A phenylalanine on one of the target's loops sits amid hydrophobic side chains, with acidic residues close by. The target is a Pseudomonas protein containing an antitoxin Xre/MbcA/ParS-like toxin-binding domain, and the binder is an 81-residue helical miniprotein. All structures here are computed, so every effect on binding is a prediction, not a measurement.

Target sequence: MLGTDTGQLSQVMVYKLTVKGFELKDVQDMLSISDLYSTNKIMSRIVGKSIRTIQRQGSSKQPAHLNSQQSAVAFQYAKVLEHATHVFGDQKLAEEWLGRPCKYLDGDVPLDVIDNPIGFQTVEDYLERIEYGVYQ

Starting binder: GEEEEEEIEEEVEELLEEIYEEMLELLFENPNNEKVVQKLFMYMFMFRLVKMSGIKPKRKKKMLKKIKKYVKELKKYIKKQ

Backbone model:
């Protein structure tokens, strides 16, 4: 049986992939795994008014792609969901936490700040504190 | 019923093992192919999210079959190289 932790891909690899841009279809499929993200139309927040422009650029031979900034934001949402699910042990619990006001964020909802790189890092830092809080 | 759900759960476990092993083999065999690495990164991310999800087994099976299809398409792409 091969190694068990596929989440250890290097940050350099992630950076290079977001610079190239993710395919629209792949991001849509990824986000569809979360009922919270689907219900809150996170795909629309990532692409906004650009979705029609992106769709028009795609063809049967060259699939539509997100730009670098949109791809980075898509990664931020996916990473937070994965990390929170790991920390809380269950995706439903993770989604409940993501969707309600958080004291660590001065009452802001984690889901609402992830599209901002500073907000994303703040949420990630908090999840790390929860994950390792027994040792702090 | 309960028997049908148990059968689906067994199928989900088989799909999880098959897909994971296949993705890792492709990554190790093609570490310098940027398109392959990009696709495997996304499929591995989707795989981890589906595996960790609390969604119903029937829905999980459907999503895993979709990932398996994507991995097969990637294998065909590599074979044509």
């Amino acid at each position: 049986m091969l190694g068990t932790d596929t989440g250890q891909l290097s940050q350099v690899m992630v950076y290079k992939l977001t610079v190239k841009g993710f395919e629209l279809k792949d991001v849509q499929d990824m986000l569809s795994i979360s009922d919270l993200y689907s219900t809150n139309k996170i795909m629309s927040r990532i692409v906004g008014k650009s979705i029609r422009t992106i769709q028009r650029q795609g063809s049967s031979k060259q699939p539509a792609h997100l730009n670098s900034q949109q791809s980075a934001v898509a990664f931020q949402y996916a990473k937070v969901l994965e990390h929170a699910t790991h920390v809380f042990g269950d995706q439903k619990l993770a989604e409940e936490w993501l969707g309600r006001p958080c004291k660590y964020l001065d009452g802001d909802v984690p889901l609402d700040v992830i599209d901002n790189p500073i907000g994303f890092q703040t949420v990630e830092d908090y999840l790390e504190r929860i994950e390792y809080g027994v040792y702090q | 019923g309960e028997e049908e759900e148990e059968e689906i759960e067994e199928e989900v476990e088989e799909l999880l093992e098959e897909i994971y092993e296949e993705m890792l083999e492709l990554l190790f065999e093609n570490p310098n192919n940027e398109k392959v690495v990009q696709k495997l990164f996304m499929y591995m991310f989707m795989f981890r999210l589906v595996k960790m999800s609390g969604i119903k087994p029937k829905r999980k099976k459907k999503m895993l079959k979709k990932i398996k299809k994507y991995v097969k398409e990637l294998k065909k792409y590599i074979k044509k190289q």

That phenylalanine is target F22, which meets the binder's second helix. Substitutions are always in the binder, and lie on that helix unless placed elsewhere.

## Step 1: Positions 39, 41 and 48

K39→R + F41→H + R48→Q sharply decreases predicted affinity. Originally, binder K39 pairs with target E23 and D26, F41 nestles among hydrophobic residues including target F22 and F75, and R48 pairs with target E82. The variant has no reliable pose. Polar histidine and the lost charge are both plausible causes.

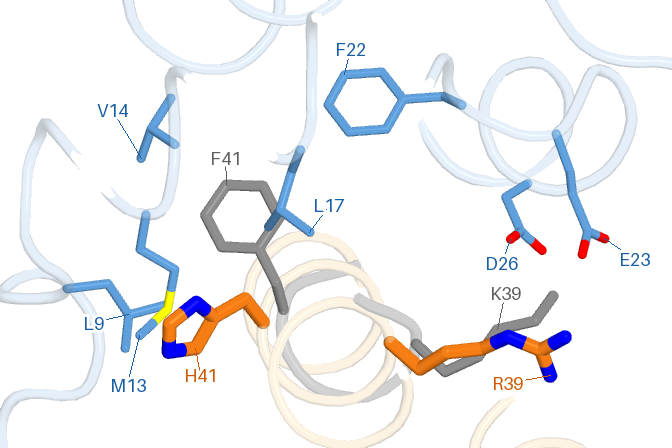
F41→H and K39→R laid onto the earlier pose near target F22, E23 and D26, with old side chains gray, new ones orange and target residues blue. Dashes in these pictures mark polar contacts in a single prediction; the text follows the consensus of the predictions, so the two can differ.

## Step 2: Positions 46 and 52

M46→K + M52→N leaves predicted affinity about level. The lysine gives up target I33 but forms salt bridges with D26 and D29, while the asparagine loses methionine's packing against target T85 and H86. These effects may cancel, and the starting design stays.

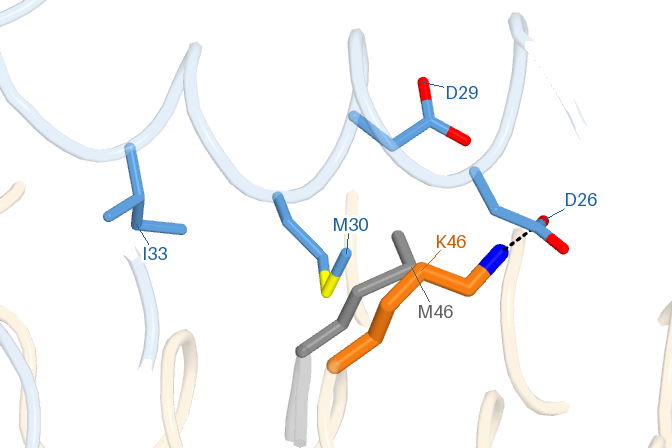
M46→K beside target D26, D29, M30 and I33.

## Step 3: Position 41

F41→L brings a predicted gain and is carried forward. Leucine holds on to target F22 and F75 but lets go of L9, V14 and L17, while the backbone of binder G54 gains a hydrogen bond to target D90. Reduced packing does not explain a gain, though a smaller side chain may let the helix settle more comfortably.

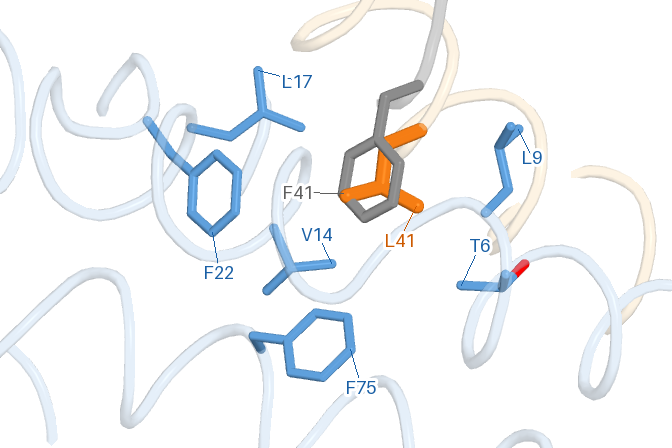
F41→L among target L9, V14, L17, F22 and F75.

## Step 4: Position 42

With M42→L, the modelled interaction gets weaker, so methionine stays. Both residues touch target F22 and D26, but leucine no longer reaches M30. This suggests that hydrophobicity alone is insufficient here and that reach matters too.

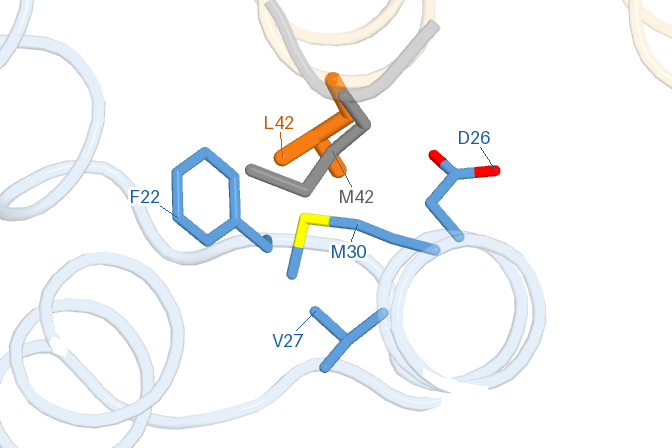
M42→L near target F22, D26, V27 and M30.

## Step 5: Positions 37 and 59

V37→L + R59→K increases predicted affinity, and both are kept. Valine only grazes target L17, whereas the longer leucine rests against M13 and L17. Position 59, on the third helix, has no lasting contact before or after, so better hydrophobic coverage is the likelier explanation.

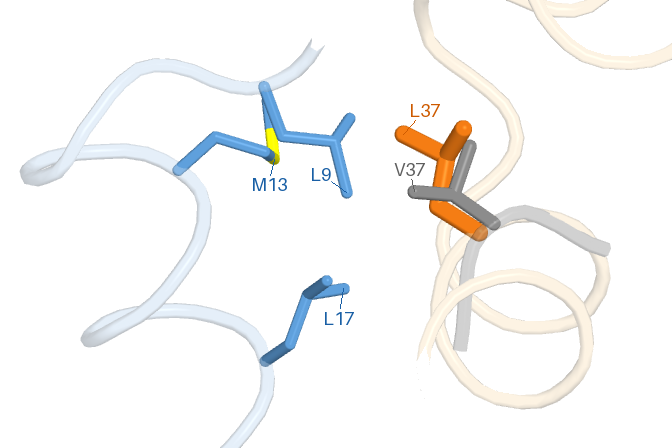
V37→L beside target L9, M13 and L17.

## Step 6: Positions 38 and 42

Q38→R + M42→E produces a large predicted loss, with no dependable pose. Binder Q38 normally hydrogen-bonds to the backbone of target L17 and G21, which bulkier arginine may be unable to do. Glutamate also puts a negative charge where methionine met target F22, V27 and M30, beside acidic D26.

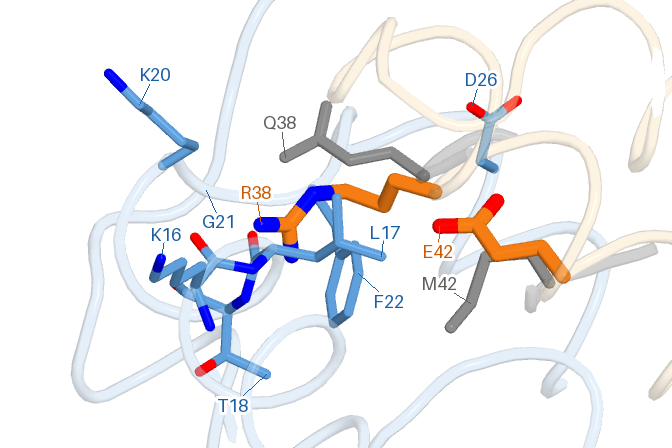
M42→E and Q38→R laid onto the earlier pose near target L17, G21, F22 and D26.

## Step 7: Positions 39, 45 and 49

K39→R + F45→L + L49→F makes little predicted difference and is set aside. Arginine preserves the salt bridges to target E23 and D26. The pose shifts, and the new phenylalanine leaves target I33 and L81 for F75, A78, K79 and E82, the surface binder F45 had covered. Leucine at 45 meets target M30 and F75, so one ring seems to stand in for another.

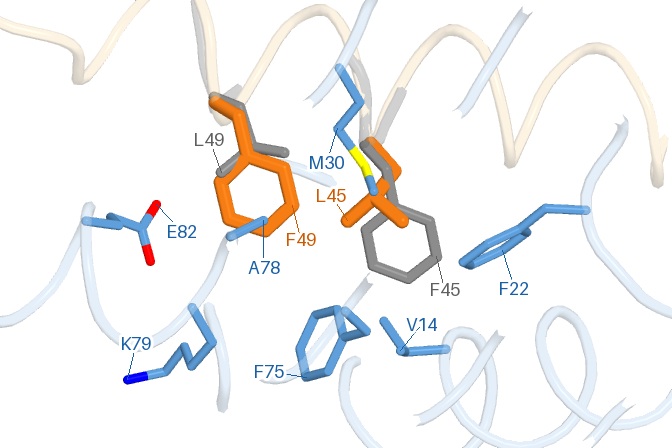
L49→F and F45→L near target M30, F75, A78 and E82, with the old binder laid onto the new pose.

## Step 8: Position 49

L49→I strengthens the modelled interaction and joins the best design so far. Isoleucine retains target I33 and L81 and adds E82 and Q91, while binder F45 picks up target M30. The two isomers differ only in branching, which points to shape as the reason.

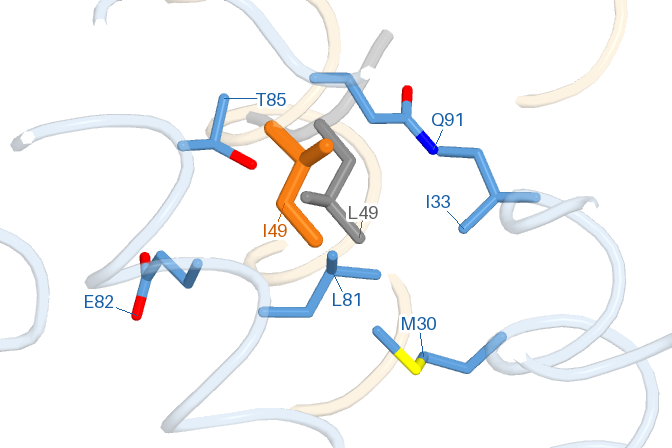
L49→I among target I33, L81, E82 and Q91.

## Step 9: Position 66

After K66→H, on the third helix, predicted affinity is essentially unchanged. Neither side chain holds a steady contact with the target, and a new hydrogen bond from binder S53 to target Q91 brings no evident benefit. Lysine remains.

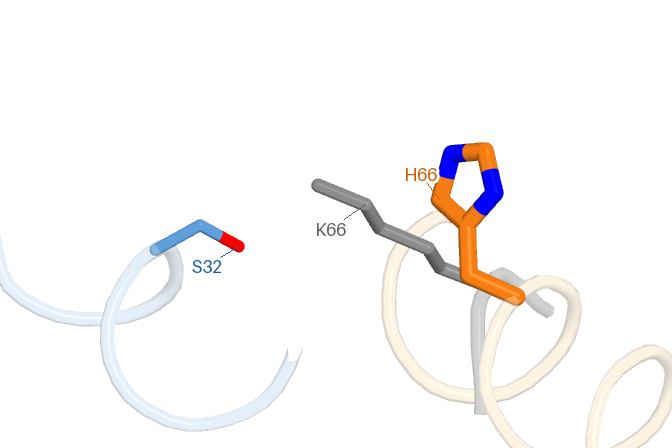
K66→H with target S32.

## Step 10: Positions 37, 43 and 45

L37→F + Y43→L + F45→L makes the modelled interaction much weaker. Phenylalanine at 37 meets the same target M13 and L17, and position 43 loses only a faint touch on target D26. Leucine at 45 drops target F75 and K79, this time without a ring at 49 to cover them, which may contribute to the loss.

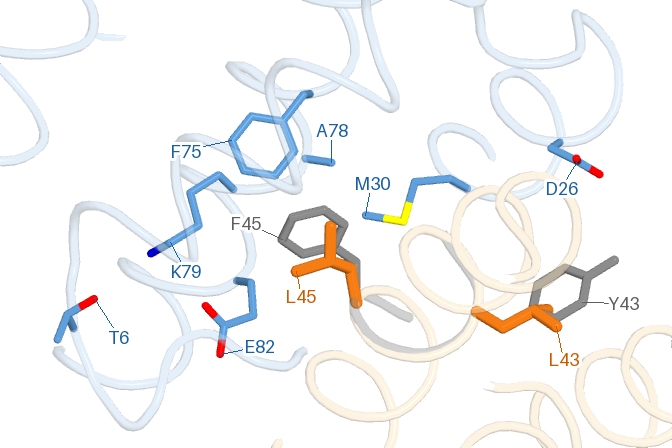
F45→L and Y43→L near target D26, M30, F75 and K79.

## Step 11: Positions 20 and 45

A steep predicted loss follows Y20→L + F45→W. On the first helix, position 20 gives up only a marginal contact with target Q8. Tryptophan hydrogen-bonds to target E82 but loses M30 and K79, and binder L41 slips off target F75. The larger ring may crowd this patch.

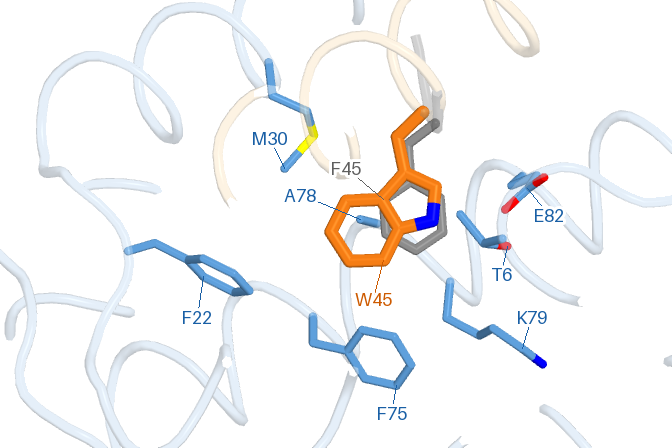
F45→W near target M30, F75, A78 and E82.

## Step 12: Positions 27 and 35

L27→V + K35→R yields a predicted gain, and both are carried forward. Valine, on the first helix, loosens the contact with target Q8. Where lysine hardly met the target, arginine lies against K20 and H65 and hydrogen-bonds to H65 and the G21 backbone. These contacts seem to outweigh repulsion from target K20.

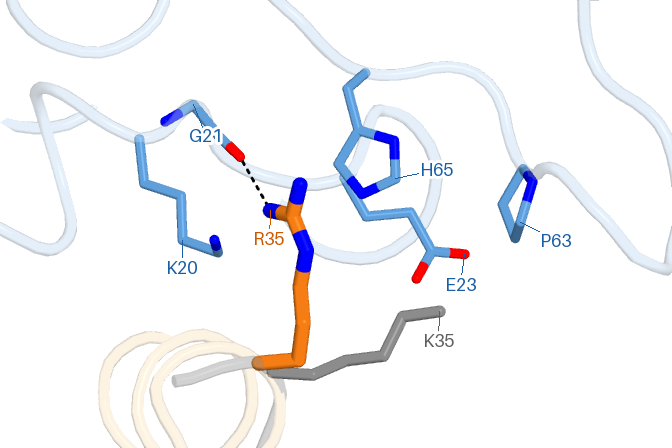
K35→R beside target K20, G21 and H65.

## Step 13: Positions 42, 45 and 55

Predicted affinity increases with M42→F + F45→I + I55→Y, and all three are kept. Phenylalanine at 42 leaves target D26 but covers F22, V27 and M30. Isoleucine releases target M30 and K79 while retaining F75, A78 and E82. In the loop after the second helix, tyrosine replaces a glancing contact with target D90 by lying against Q91 and K92 and hydrogen-bonding to Q91. The credit cannot be divided among them.

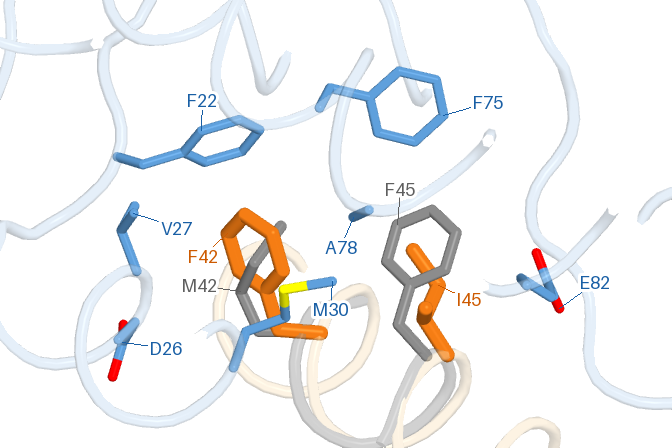
F45→I and M42→F among target F22, V27, M30, F75 and A78.

## Step 14: Positions 44 and 53

M44→Q + S53→G has no clear effect on predicted affinity and is not retained. Glutamine trades packing against target G7 and Q8 for a hydrogen bond to the G7 backbone. Glycine keeps serine's bond to target Q91, a backbone-to-backbone link that needs no side chain.

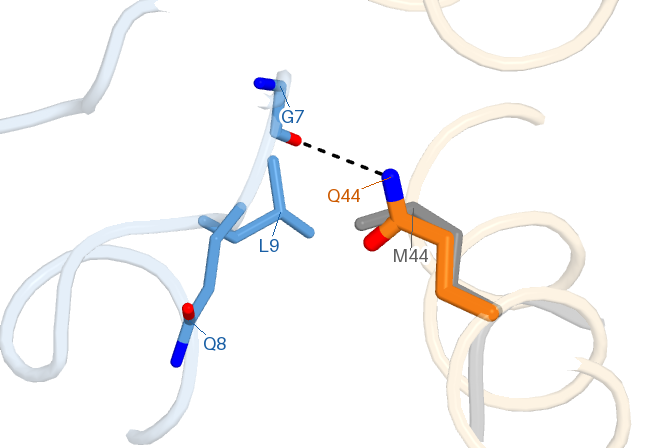
M44→Q beside target G7, Q8 and L9.

## Step 15: Positions 38 and 48

Under Q38→W + R48→H, predicted affinity decreases markedly. Tryptophan leans on target L17 and K20 but forfeits glutamine's backbone hydrogen bonds. Histidine hydrogen-bonds to target E82, yet loses arginine's salt bridge and its reach to G7 and Q8. Either change could be costly.

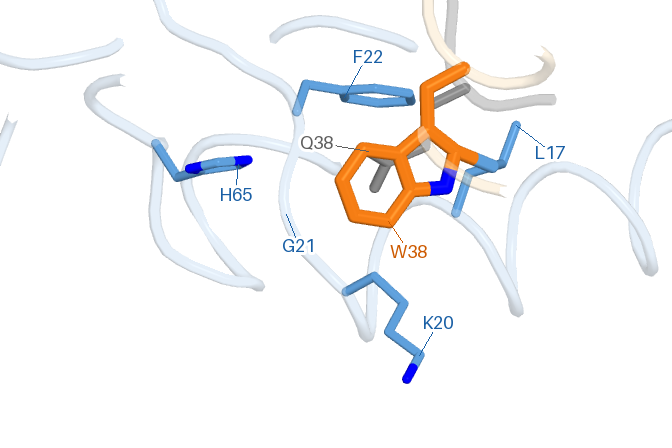
Q38→W near target L17, K20, G21 and F22.

## Step 16: Positions 38 and 39

Q38→D + K39→Y greatly weakens the modelled interaction, leaving no trustworthy pose. Aspartate is shorter than glutamine and cannot donate hydrogen bonds to the target backbone, while tyrosine cannot form salt bridges with target E23 and D26. The added negative charge probably also suits this acidic patch poorly.

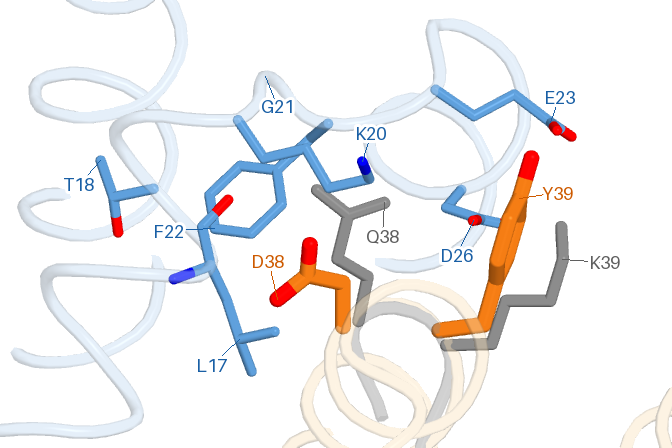
Q38→D and K39→Y laid onto the earlier pose near target L17, G21, E23 and D26.

## Step 17: Positions 24 and 49

L24→F + I49→L gives a large predicted loss. On the first helix, phenylalanine firms up a faint contact with target L2. Leucine swaps target Q91 for T85, and binder I45 comes away from target F75 and A78. This agrees with the preference for isoleucine in step 8, though the new ring may share the blame.

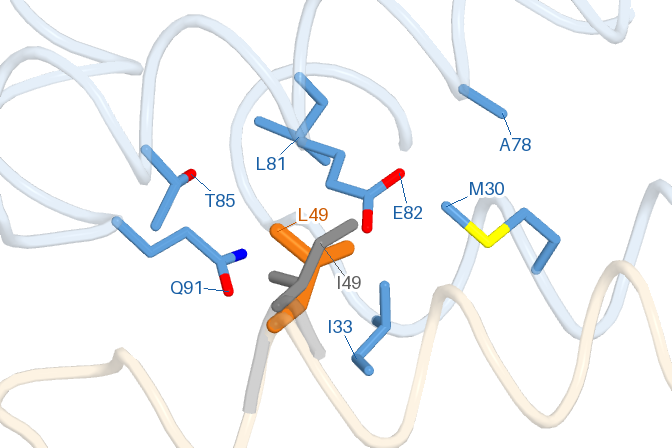
I49→L among target I33, L81, T85 and Q91.

## What the target wants

The best design overall comes from step 13, with a confidently modelled interface and far higher predicted affinity than the start. It carries L27→V + K35→R + V37→L + F41→L + M42→F + F45→I + L49→I + I55→Y + R59→K.

Final binder: GEEEEEEIEEEVEELLEEIYEEMLELVFENPNNERVLQKLLFYMIMFRIVKMSGYKPKKKKKMLKKIKKYVKELKKYIKKQ

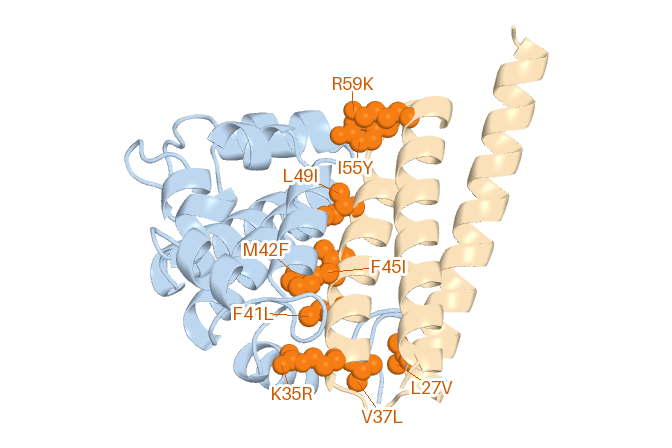
The final complex, with the target pale blue, the binder pale orange and side chains that differ from the start as orange spheres.

The predictions favor a carefully shaped hydrophobic face on the binder's second helix. The clearest preferences, each tested alone, are leucine at 41 against target F22 and F75, and isoleucine at 49 against target I33 and L81. Combined substitutions support leucine at 37, phenylalanine at 42 to reach target M30, and isoleucine at 45 over target F75 and A78.

Around that face, they favor binder Q38 for the target backbone at L17 and G21, a positive charge at 39 for target E23 and D26, and R48 for target E82. Binder R35 and Y55 extend the interface at either end.

Avoid leucine at 42, which lowers predicted affinity by itself. Be wary too of replacing binder Q38 or R48, or of placing histidine at 41, glutamate at 42 or tryptophan at 45: each accompanies a large predicted loss, although none is tested alone.